# A VHH against EV215_1929: notes on the interface

The nanobody covers a mostly basic surface of its target, the bacterial putative regulatory protein EV215_1929. Arginines and lysines from strands, loops and helices surround a small nonpolar area, with a few polar and acidic residues at its edges. A binder here has to answer positive charge in several places and still fit the greasy centre. All structures and outcomes on this page are computed, not measured, so experiments could tell a different story.

Target sequence: MGVIRIGFGNIAMKNRIIAIVSPDTAPSKRLKERAKNENLLIDATNGKKTRALIITDSNHVIMSAINPETLLGRIEKGEK

Starting nanobody sequence: EVQLVESGGGLVQAGGSLRLSCVASGIIVEDSILAWYRQPPGNERDWVATIEAELLIYADSVKGRFTVSRDNAKNTLYLQMNSLEPEDTATYYCWDEQDAIWGQGTLVTVSS

Backbone model:
């Protein structure tokens, strides 16, 4: 039962993550806007700059202020 | 523009203590999510500890022996290492979890 810390005390279920993408591309911005309009956008940034979009198998999009390289290390290596 | 500079490494006997420093520029340590990592000789880089706001999170292998702290006036992150063991021998790095910036590392050697 794996979890991953995504910043500022927020936690996501590791096995529910489909993708982690850069927030800075036009496709990513459209994905975020769609999630927002459908009430599926979760803001885990604590007001800091978004550095990753975490896409879940429930079609939620989670905004994280943690860079994707750090999140990858947490997923691959079991880092907390 | 963001820079992290580690210092305080050296040779220490098993059971001893060291304090490592990470001086930051281009970011404010108090407002940042920062971590300590270490790379033992011939091995991959391993996570040691993270500080975010008031939350301190430690790898199981260092819990109770290592303590992370900040000096906000000096914009500096610290790692206090006590009860050192030979397996703690590694190059220690400061990591900016938000900006994906590594420091240059400081070598800690623990001899038996």
């Amino acid at each position: 039962m794996g979890v991953i810390r995504i910043g500022f005390g927020n936690i996501a279920m590791k096995n529910r993550i489909i993708a982690i993408v850069s927030p800075d591309t036009a496709p990513s911005k459209r994905l975020k806007e769609r999630a927002k309009n459908e009430n599926l956008l979760i803001d885990a940034t604590n007001g800091k700059k978004t550095r990753a979009l975490i896409i879940t198998d429930s079609n939620h999009v989670i905004m994280s202020a943690i860079n994707p390289e750090t999140l990858l290390g947490r997923i691959e290596k079991g880092e907390k | 523009e963001v820079q992290l500079v580690e210092s305080g490494g050296g040779l220490v006997q098993a059971g001893g203590s060291l304090r490592l420093s990470c001086v930051a520029s281009g970011i404010i340590v108090e407002d940042s999510i920062l971590a300590w990592y270490r790379q033992p000789p011939g091995n991959e880089r391993d996570w040691v500890a993270t500080i975010e706001a008031e939350l301190l999170i430690y790898a199981d292998s260092v819990k109770g022996r290592f303590t992370v702290s900040r000096d906000n006036a000096k914009n500096t992150l610290y790692l206090q290492m006590n009860s050192l063991e030979p397996e703690d021998t590694a190059t220690y790095y400061c990591w900016d979890e938000q900006d994906a910036i590594w420091g240059q590392g400081t070598l800690v050697t623990v001899s038996s």

Numbering runs sequentially along each chain, not by an antibody scheme.

On the target, R5, G7 and R51 lie in strands. F8, K48, A65, I66, N67, E79 and K80 lie in loops, and E69, T70, R74 and K77 in helices. In the starting model, the binder's CDR1 residue I33 sits against target F8 and I66. In CDR2, E52 hydrogen-bonds through its side chain to the backbone of F8 and G9, while I57 rests on R5 and K80. CDR3 brings W95 to T70, E97 to R74 and D99 to R51, the last two as salt bridges. Framework residues reach the target's end, where D60 pairs with K80 and Y37 hydrogen-bonds to E79.

Each variant below is compared with the incumbent, the best design so far.

## D to E at position 31, I to F at position 33

Think of D to E at position 31 with I to F at position 33 as a large predicted upgrade to binding. Both residues are in CDR1. E31 only grazes target K48, as D31 did, and F33 covers the same F8 and I66 as I33. Elsewhere, binder E52 gives up its bonds to the F8 and G9 backbone and forms a salt bridge with R74, L55 reaches R5, and W95 meets E69. The larger aromatic ring probably suits the nonpolar patch, but the pair is not separated. E31 and F33 carry forward.

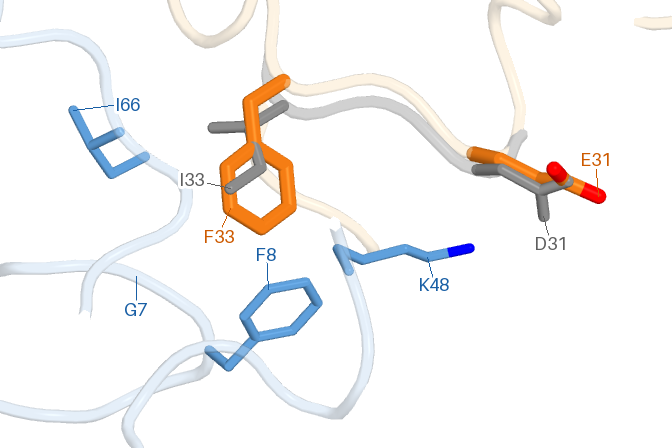
Close-up of I33F and D31E, with the old side chains in gray, the new ones in orange and target residues G7, F8, K48 and I66 in blue. Here and below, any dashes link polar atoms that lie close in one sampled model; the text follows the consensus of the predictions, so the two can differ.

## T to A at position 50

T to A at position 50 in the binder's CDR2 is predicted to weaken binding to the target greatly. T50 has only light contact with target R5 and R74, and A50 has none that lasts. The backbone bond from D96 to N67 also disappears, although F33 gains contact with G7 and E97 gains a backbone bond to T70. Alanine is smaller and lacks the hydroxyl, yet these modest changes don't account for so large a drop. The incumbent keeps T50.

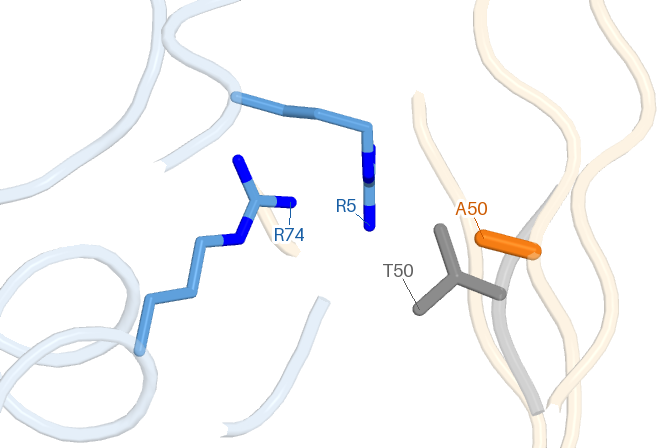
Close-up of T50A beside target residues R5 and R74.

## D to Y at position 99, A to T at position 100

The variant with D to Y at position 99 and A to T at position 100 shows far poorer predicted binding. In the incumbent, these CDR3 neighbours do different jobs: D99 forms a salt bridge with target R51, and A100 lies against N67. The model doesn't place the variant reliably, so its new contacts can't be read. Tyrosine has no negative charge to offer R51, a likely handicap, though T100 may share the blame. The incumbent is unchanged.

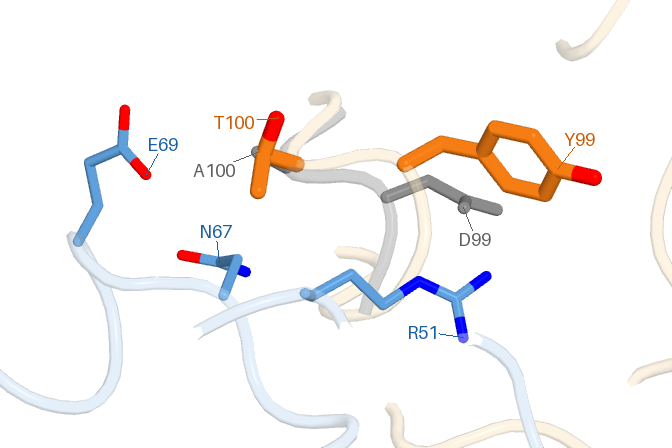
Close-up of A100T and D99Y, laid onto the earlier design's pose, near target residues R51, N67 and E69.

## I to V at position 57

I to V at position 57: a better binder, by prediction. I57, in CDR2, rests on target R5 and K80, whereas V57 keeps only the K80 contact. Valine is still nonpolar but slightly smaller, so it may fit more easily beside the lysine. The contact list alone, which gets shorter, doesn't explain the gain. V57 joins the incumbent.

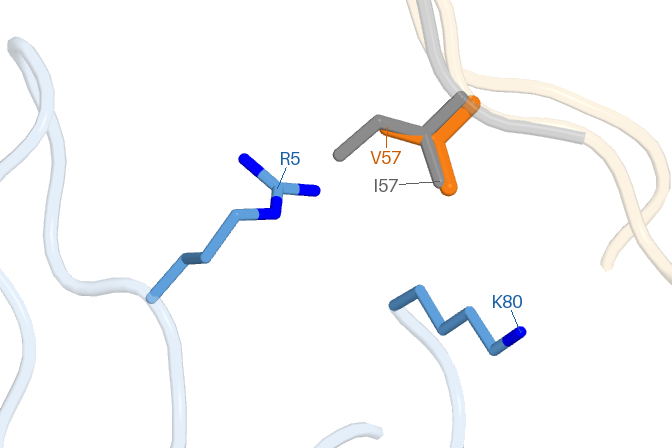
Close-up of I57V with target residues R5 and K80.

## E to D at position 31, E to Y at position 97

After E to D at position 31 and E to Y at position 97, the binder is predicted to hold on to the target far more loosely than the incumbent does. The first substitution restores the starting residue at a position that merely grazes K48. The second alters a busy CDR3 site: E97 pairs with N67 through its backbone, lies against T70 and forms a salt bridge with R74. The variant's pose is too uncertain to show what replaces these contacts. Losing the negative charge opposite R74 is a plausible cause, but the two changes are not tested apart. Both glutamates stay.

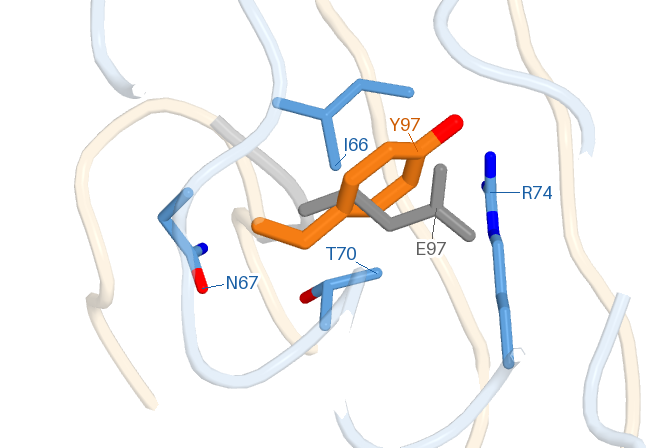
Close-up of E97Y near target residues I66, N67, T70 and R74.

## Q to F at position 98, A to G at position 100

Think of Q to F at position 98 with A to G at position 100 as a predicted upgrade to binding. Both lie in CDR3. Q98 covers target R51 and bonds to it through its backbone; F98 keeps both contacts and adds A65. G100 has less contact with N67 than A100 had, and Y37 no longer lies against E79, though its hydrogen bond there remains. The nonpolar ring probably makes better use of A65 than the polar glutamine does, but the gain belongs to the pair. F98 and G100 enter the incumbent.

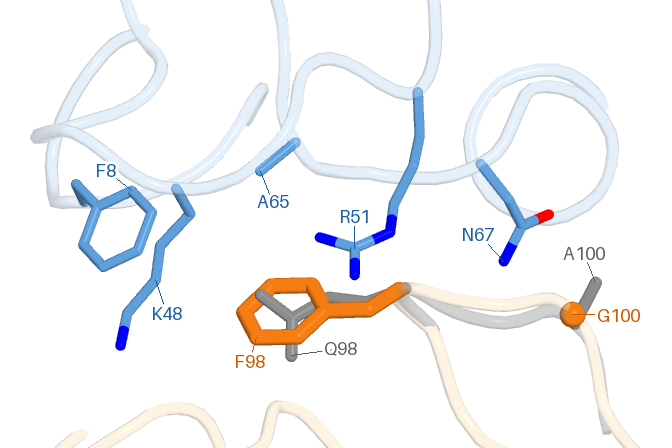
Close-up of Q98F and A100G with target residues F8, K48, R51, A65 and N67.

## S to N at position 32, F to D at position 33

S to N at position 32 and F to D at position 33 in the binder's CDR1 are together predicted to weaken binding to the target greatly. S32 has no lasting contact with the target, while F33 covers F8 and I66. No trustworthy placement emerges for the variant. A charged aspartate is a poor match for that nonpolar pair, which likely contributes, although N32 is not tested alone. The incumbent retains S32 and F33.

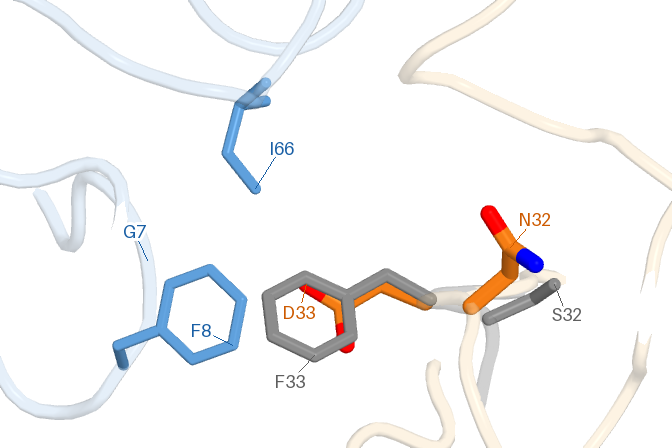
Close-up of F33D and S32N, laid onto the earlier design's pose, near target residues G7, F8 and I66.

## E to D at position 97

The E to D variant at position 97 shows far poorer predicted binding. This single CDR3 substitution keeps the negative charge but shortens the side chain by one carbon. E97 reaches target R74 and also touches T70, with its backbone paired to N67. The modelled pose of D97 is too unsure to say which of these survive. The shorter acid may not reach R74 as well, so charge alone seems insufficient here. E97 stays.

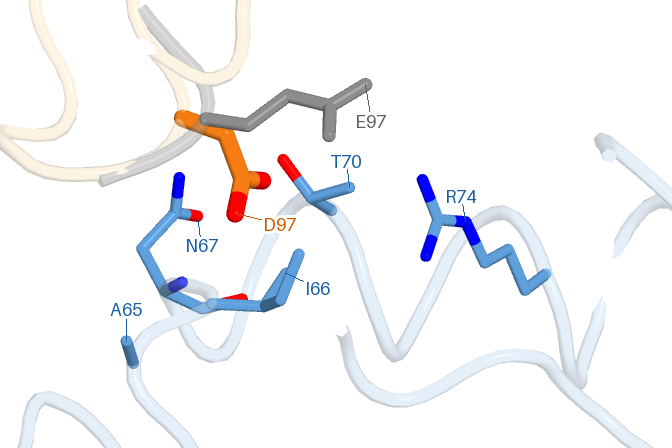
Close-up of E97D, laid onto the earlier design's pose, near target residues A65, I66, N67, T70 and R74.

## T to K at position 50, F to L at position 98

T to K at position 50 with F to L at position 98: a far worse binder, by prediction. T50 in CDR2 sits lightly near target R5 and R74, and F98 in CDR3 covers R51 and A65. The variant's contacts can't be read with confidence. A lysine near two arginines brings like charges together, a probable cost, but this variant can't separate that from the loss of the aromatic ring. Neither substitution is kept.

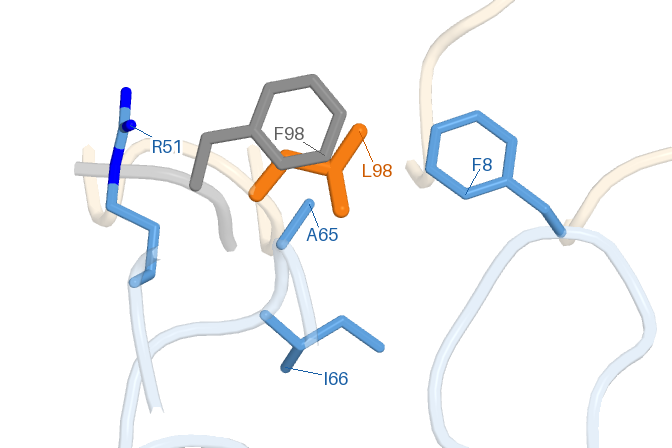
Close-up of F98L near target residues F8, R51, A65 and I66.

## F to L at position 98

After F to L at position 98, the binder is predicted to hold on to the target far more loosely than the incumbent does. Here the CDR3 substitution stands alone and the pose is readable. L98 keeps the backbone bond to R51, still covers R51 and A65, and even adds I66; Y37 regains contact with E79. Against that, D96 and E97 each lose a backbone bond to N67. Leucine is nonpolar but not aromatic, so the ring itself may matter. F98 remains.

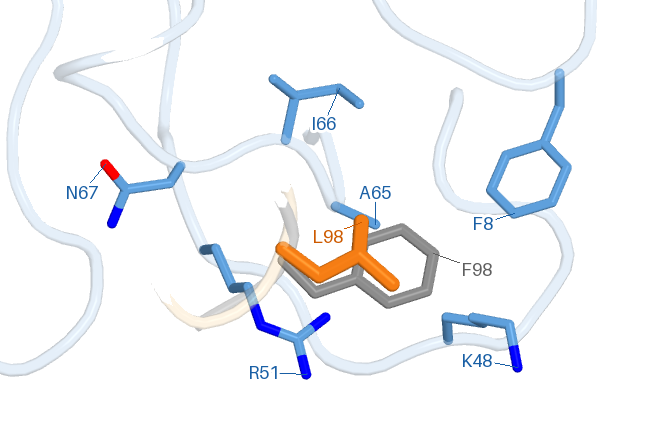
Close-up of F98L with target residues F8, K48, R51, A65, I66 and N67.

## L to I at position 55, F to W at position 98

Think of L to I at position 55 with F to W at position 98 as a large predicted downgrade to binding. L55, in CDR2, lies against target R5, and F98, in CDR3, against R51 and A65. The model settles on no dependable pose for the variant. Tryptophan is aromatic but bulkier than phenylalanine, and may be too large for this site; I55 could equally be at fault. The incumbent keeps L55 and F98.

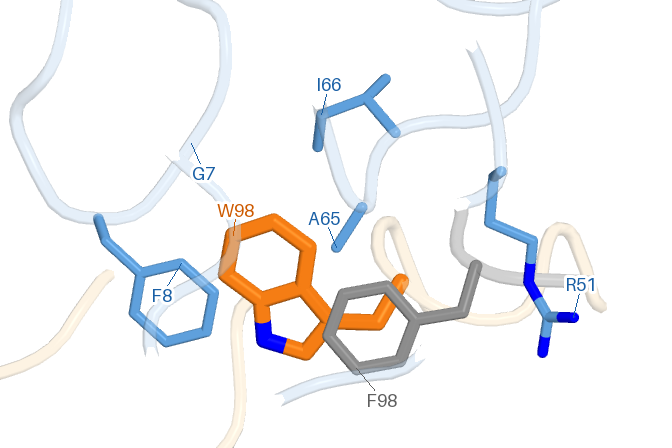
Close-up of F98W near target residues G7, F8, R51, A65 and I66.

## D to Q at position 99

D to Q at position 99 in the binder's CDR3 is predicted to weaken binding to the target greatly. D99 forms a salt bridge with target R51; Q99 makes only slight contact with it. D96 also loses its backbone bond to N67. Glutamine is polar but uncharged, so the missing negative charge is the likeliest reason. D99 stays in place.

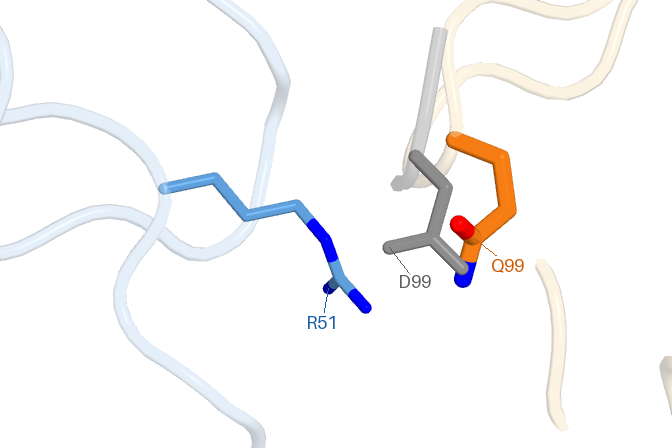
Close-up of D99Q beside target residue R51.

## E to A at position 52, D to Y at position 96

The variant with E to A at position 52 and D to Y at position 96 shows far poorer predicted binding. E52, in CDR2, forms salt bridges with target R5 and R74, while D96, in CDR3, bonds to N67 through its backbone. What the new residues touch is unclear, as the pose is not reliable. Alanine can't answer the two arginines, a likely loss, but Y96 may also do harm. The incumbent stands.

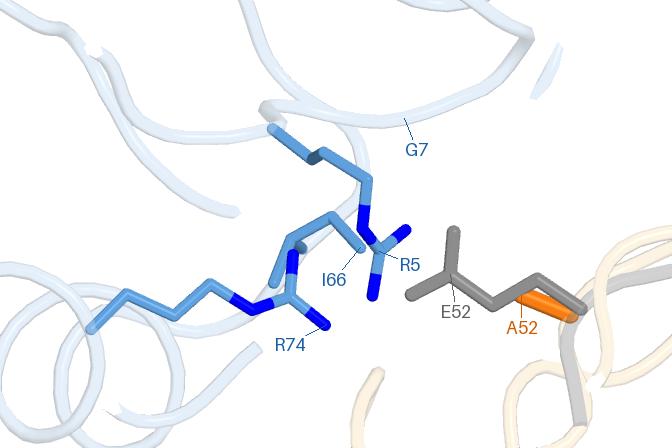
Close-up of E52A, laid onto the earlier design's pose, near target residues R5, G7, I66 and R74.

## F to I at position 33, G to A at position 100

F to I at position 33 with G to A at position 100: a far worse binder, by prediction. Both substitutions bring back starting residues, one in CDR1 and one in CDR3. F33 covers target F8 and I66, and G100 scarcely meets N67. The variant lacks a pose firm enough to compare. Isoleucine is nonpolar but has no aromatic ring, which may cost it at F8, though A100 is not ruled out. F33 and G100 are retained.

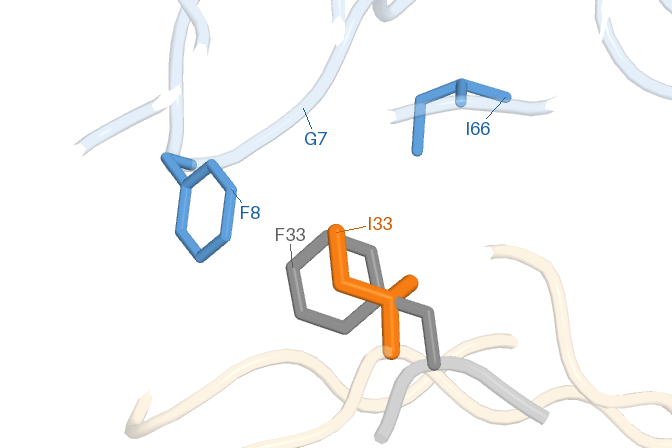
Close-up of F33I near target residues G7, F8 and I66.

## W to K at position 95, G to L at position 100

After W to K at position 95 and G to L at position 100, the binder is predicted to hold on to the target far more loosely than the incumbent does. W95, in CDR3, covers target N67 and E69 and hydrogen-bonds to T70; G100 lies close to N67 with little contact. The new arrangement can't be modelled confidently. Lysine lacks tryptophan's broad aromatic surface, a probable loss, while the bulkier L100 may add its own problem. Neither change is adopted.

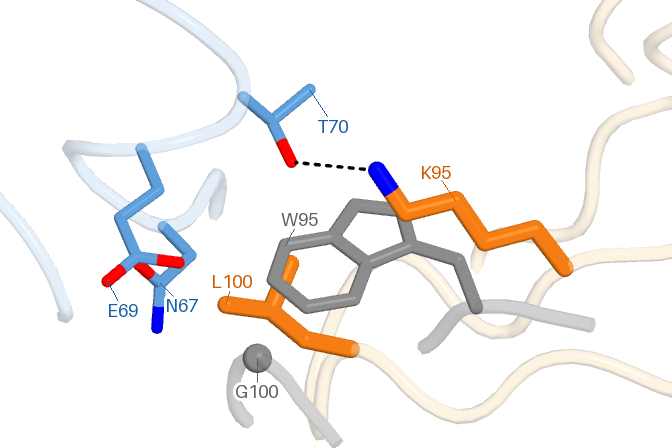
Close-up of W95K and G100L near target residues N67, E69 and T70.

## E to P at position 52

Think of E to P at position 52 as a large predicted downgrade to binding. E52 is the CDR2 acid that forms salt bridges with target R5 and R74. The contacts of P52 remain unknown because its pose is uncertain. Proline has no charge to offer either arginine, which probably explains at least part of the drop. The incumbent keeps E52.

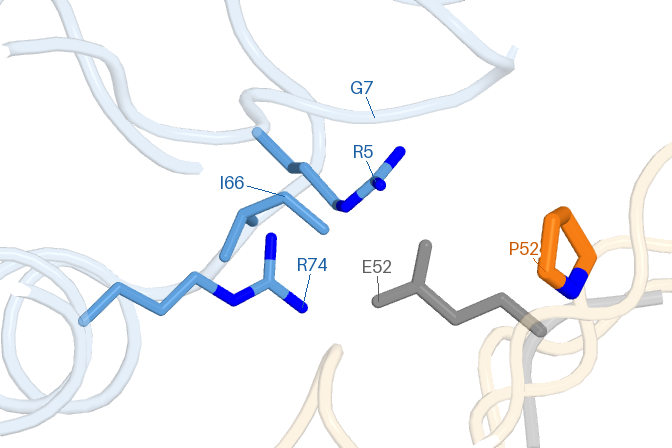
Close-up of E52P near target residues R5, G7, I66 and R74.

## The final design

The best design overall carries E31, F33, V57, F98 and G100, and its predicted binding is far better than the start's. Its modelled interface is confident.

Final nanobody sequence: EVQLVESGGGLVQAGGSLRLSCVASGIIVEESFLAWYRQPPGNERDWVATIEAELLVYADSVKGRFTVSRDNAKNTLYLQMNSLEPEDTATYYCWDEFDGIWGQGTLVTVSS

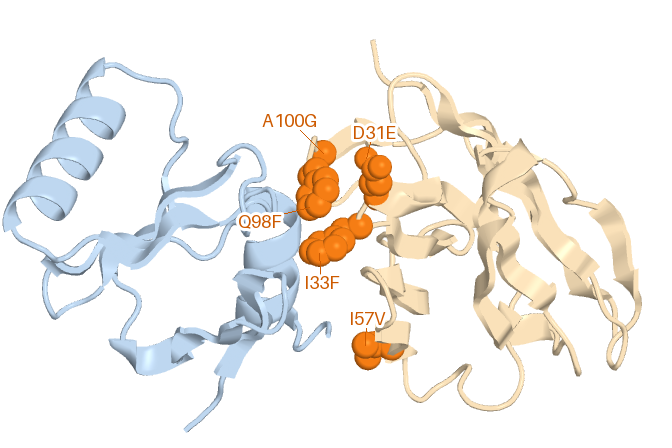
The whole final complex, with the target in pale blue, the binder in pale orange and the side chains that differ from the start as orange spheres.

## What this target wants from a binder

The predictions favor acids placed opposite the target's arginines. Position 99 gives the clearest case: aspartate pairs with R51, and neither tyrosine nor glutamine replaces it, though tyrosine came with a second change. Position 97 favors glutamate facing R74; even aspartate falls far short. Position 52 also favors glutamate, between R5 and R74, with proline failing alone and alanine failing in a pair.

Aromatic side chains suit the nonpolar parts. Phenylalanine is favored at position 33, over F8 and I66, although every test there included a partner. At position 98, phenylalanine clearly beats leucine beside R51 and A65; its advantage over glutamine and tryptophan is less certain, because those comparisons were paired. Tryptophan at position 95 looks worth keeping beside N67, E69 and T70, again on paired evidence.

Smaller details count too. Valine is favored over isoleucine at position 57, near K80, and threonine at position 50 is worth keeping even though its contacts don't show why. Glycine at position 100 belongs to the best design, but its own effect is unresolved.

The predictions advise against removing the acids that face R5, R51 and R74, putting a charge against F8 and I66, or judging a substitution by its contact list alone: leucine at position 98 gains a neighbour and still does far worse.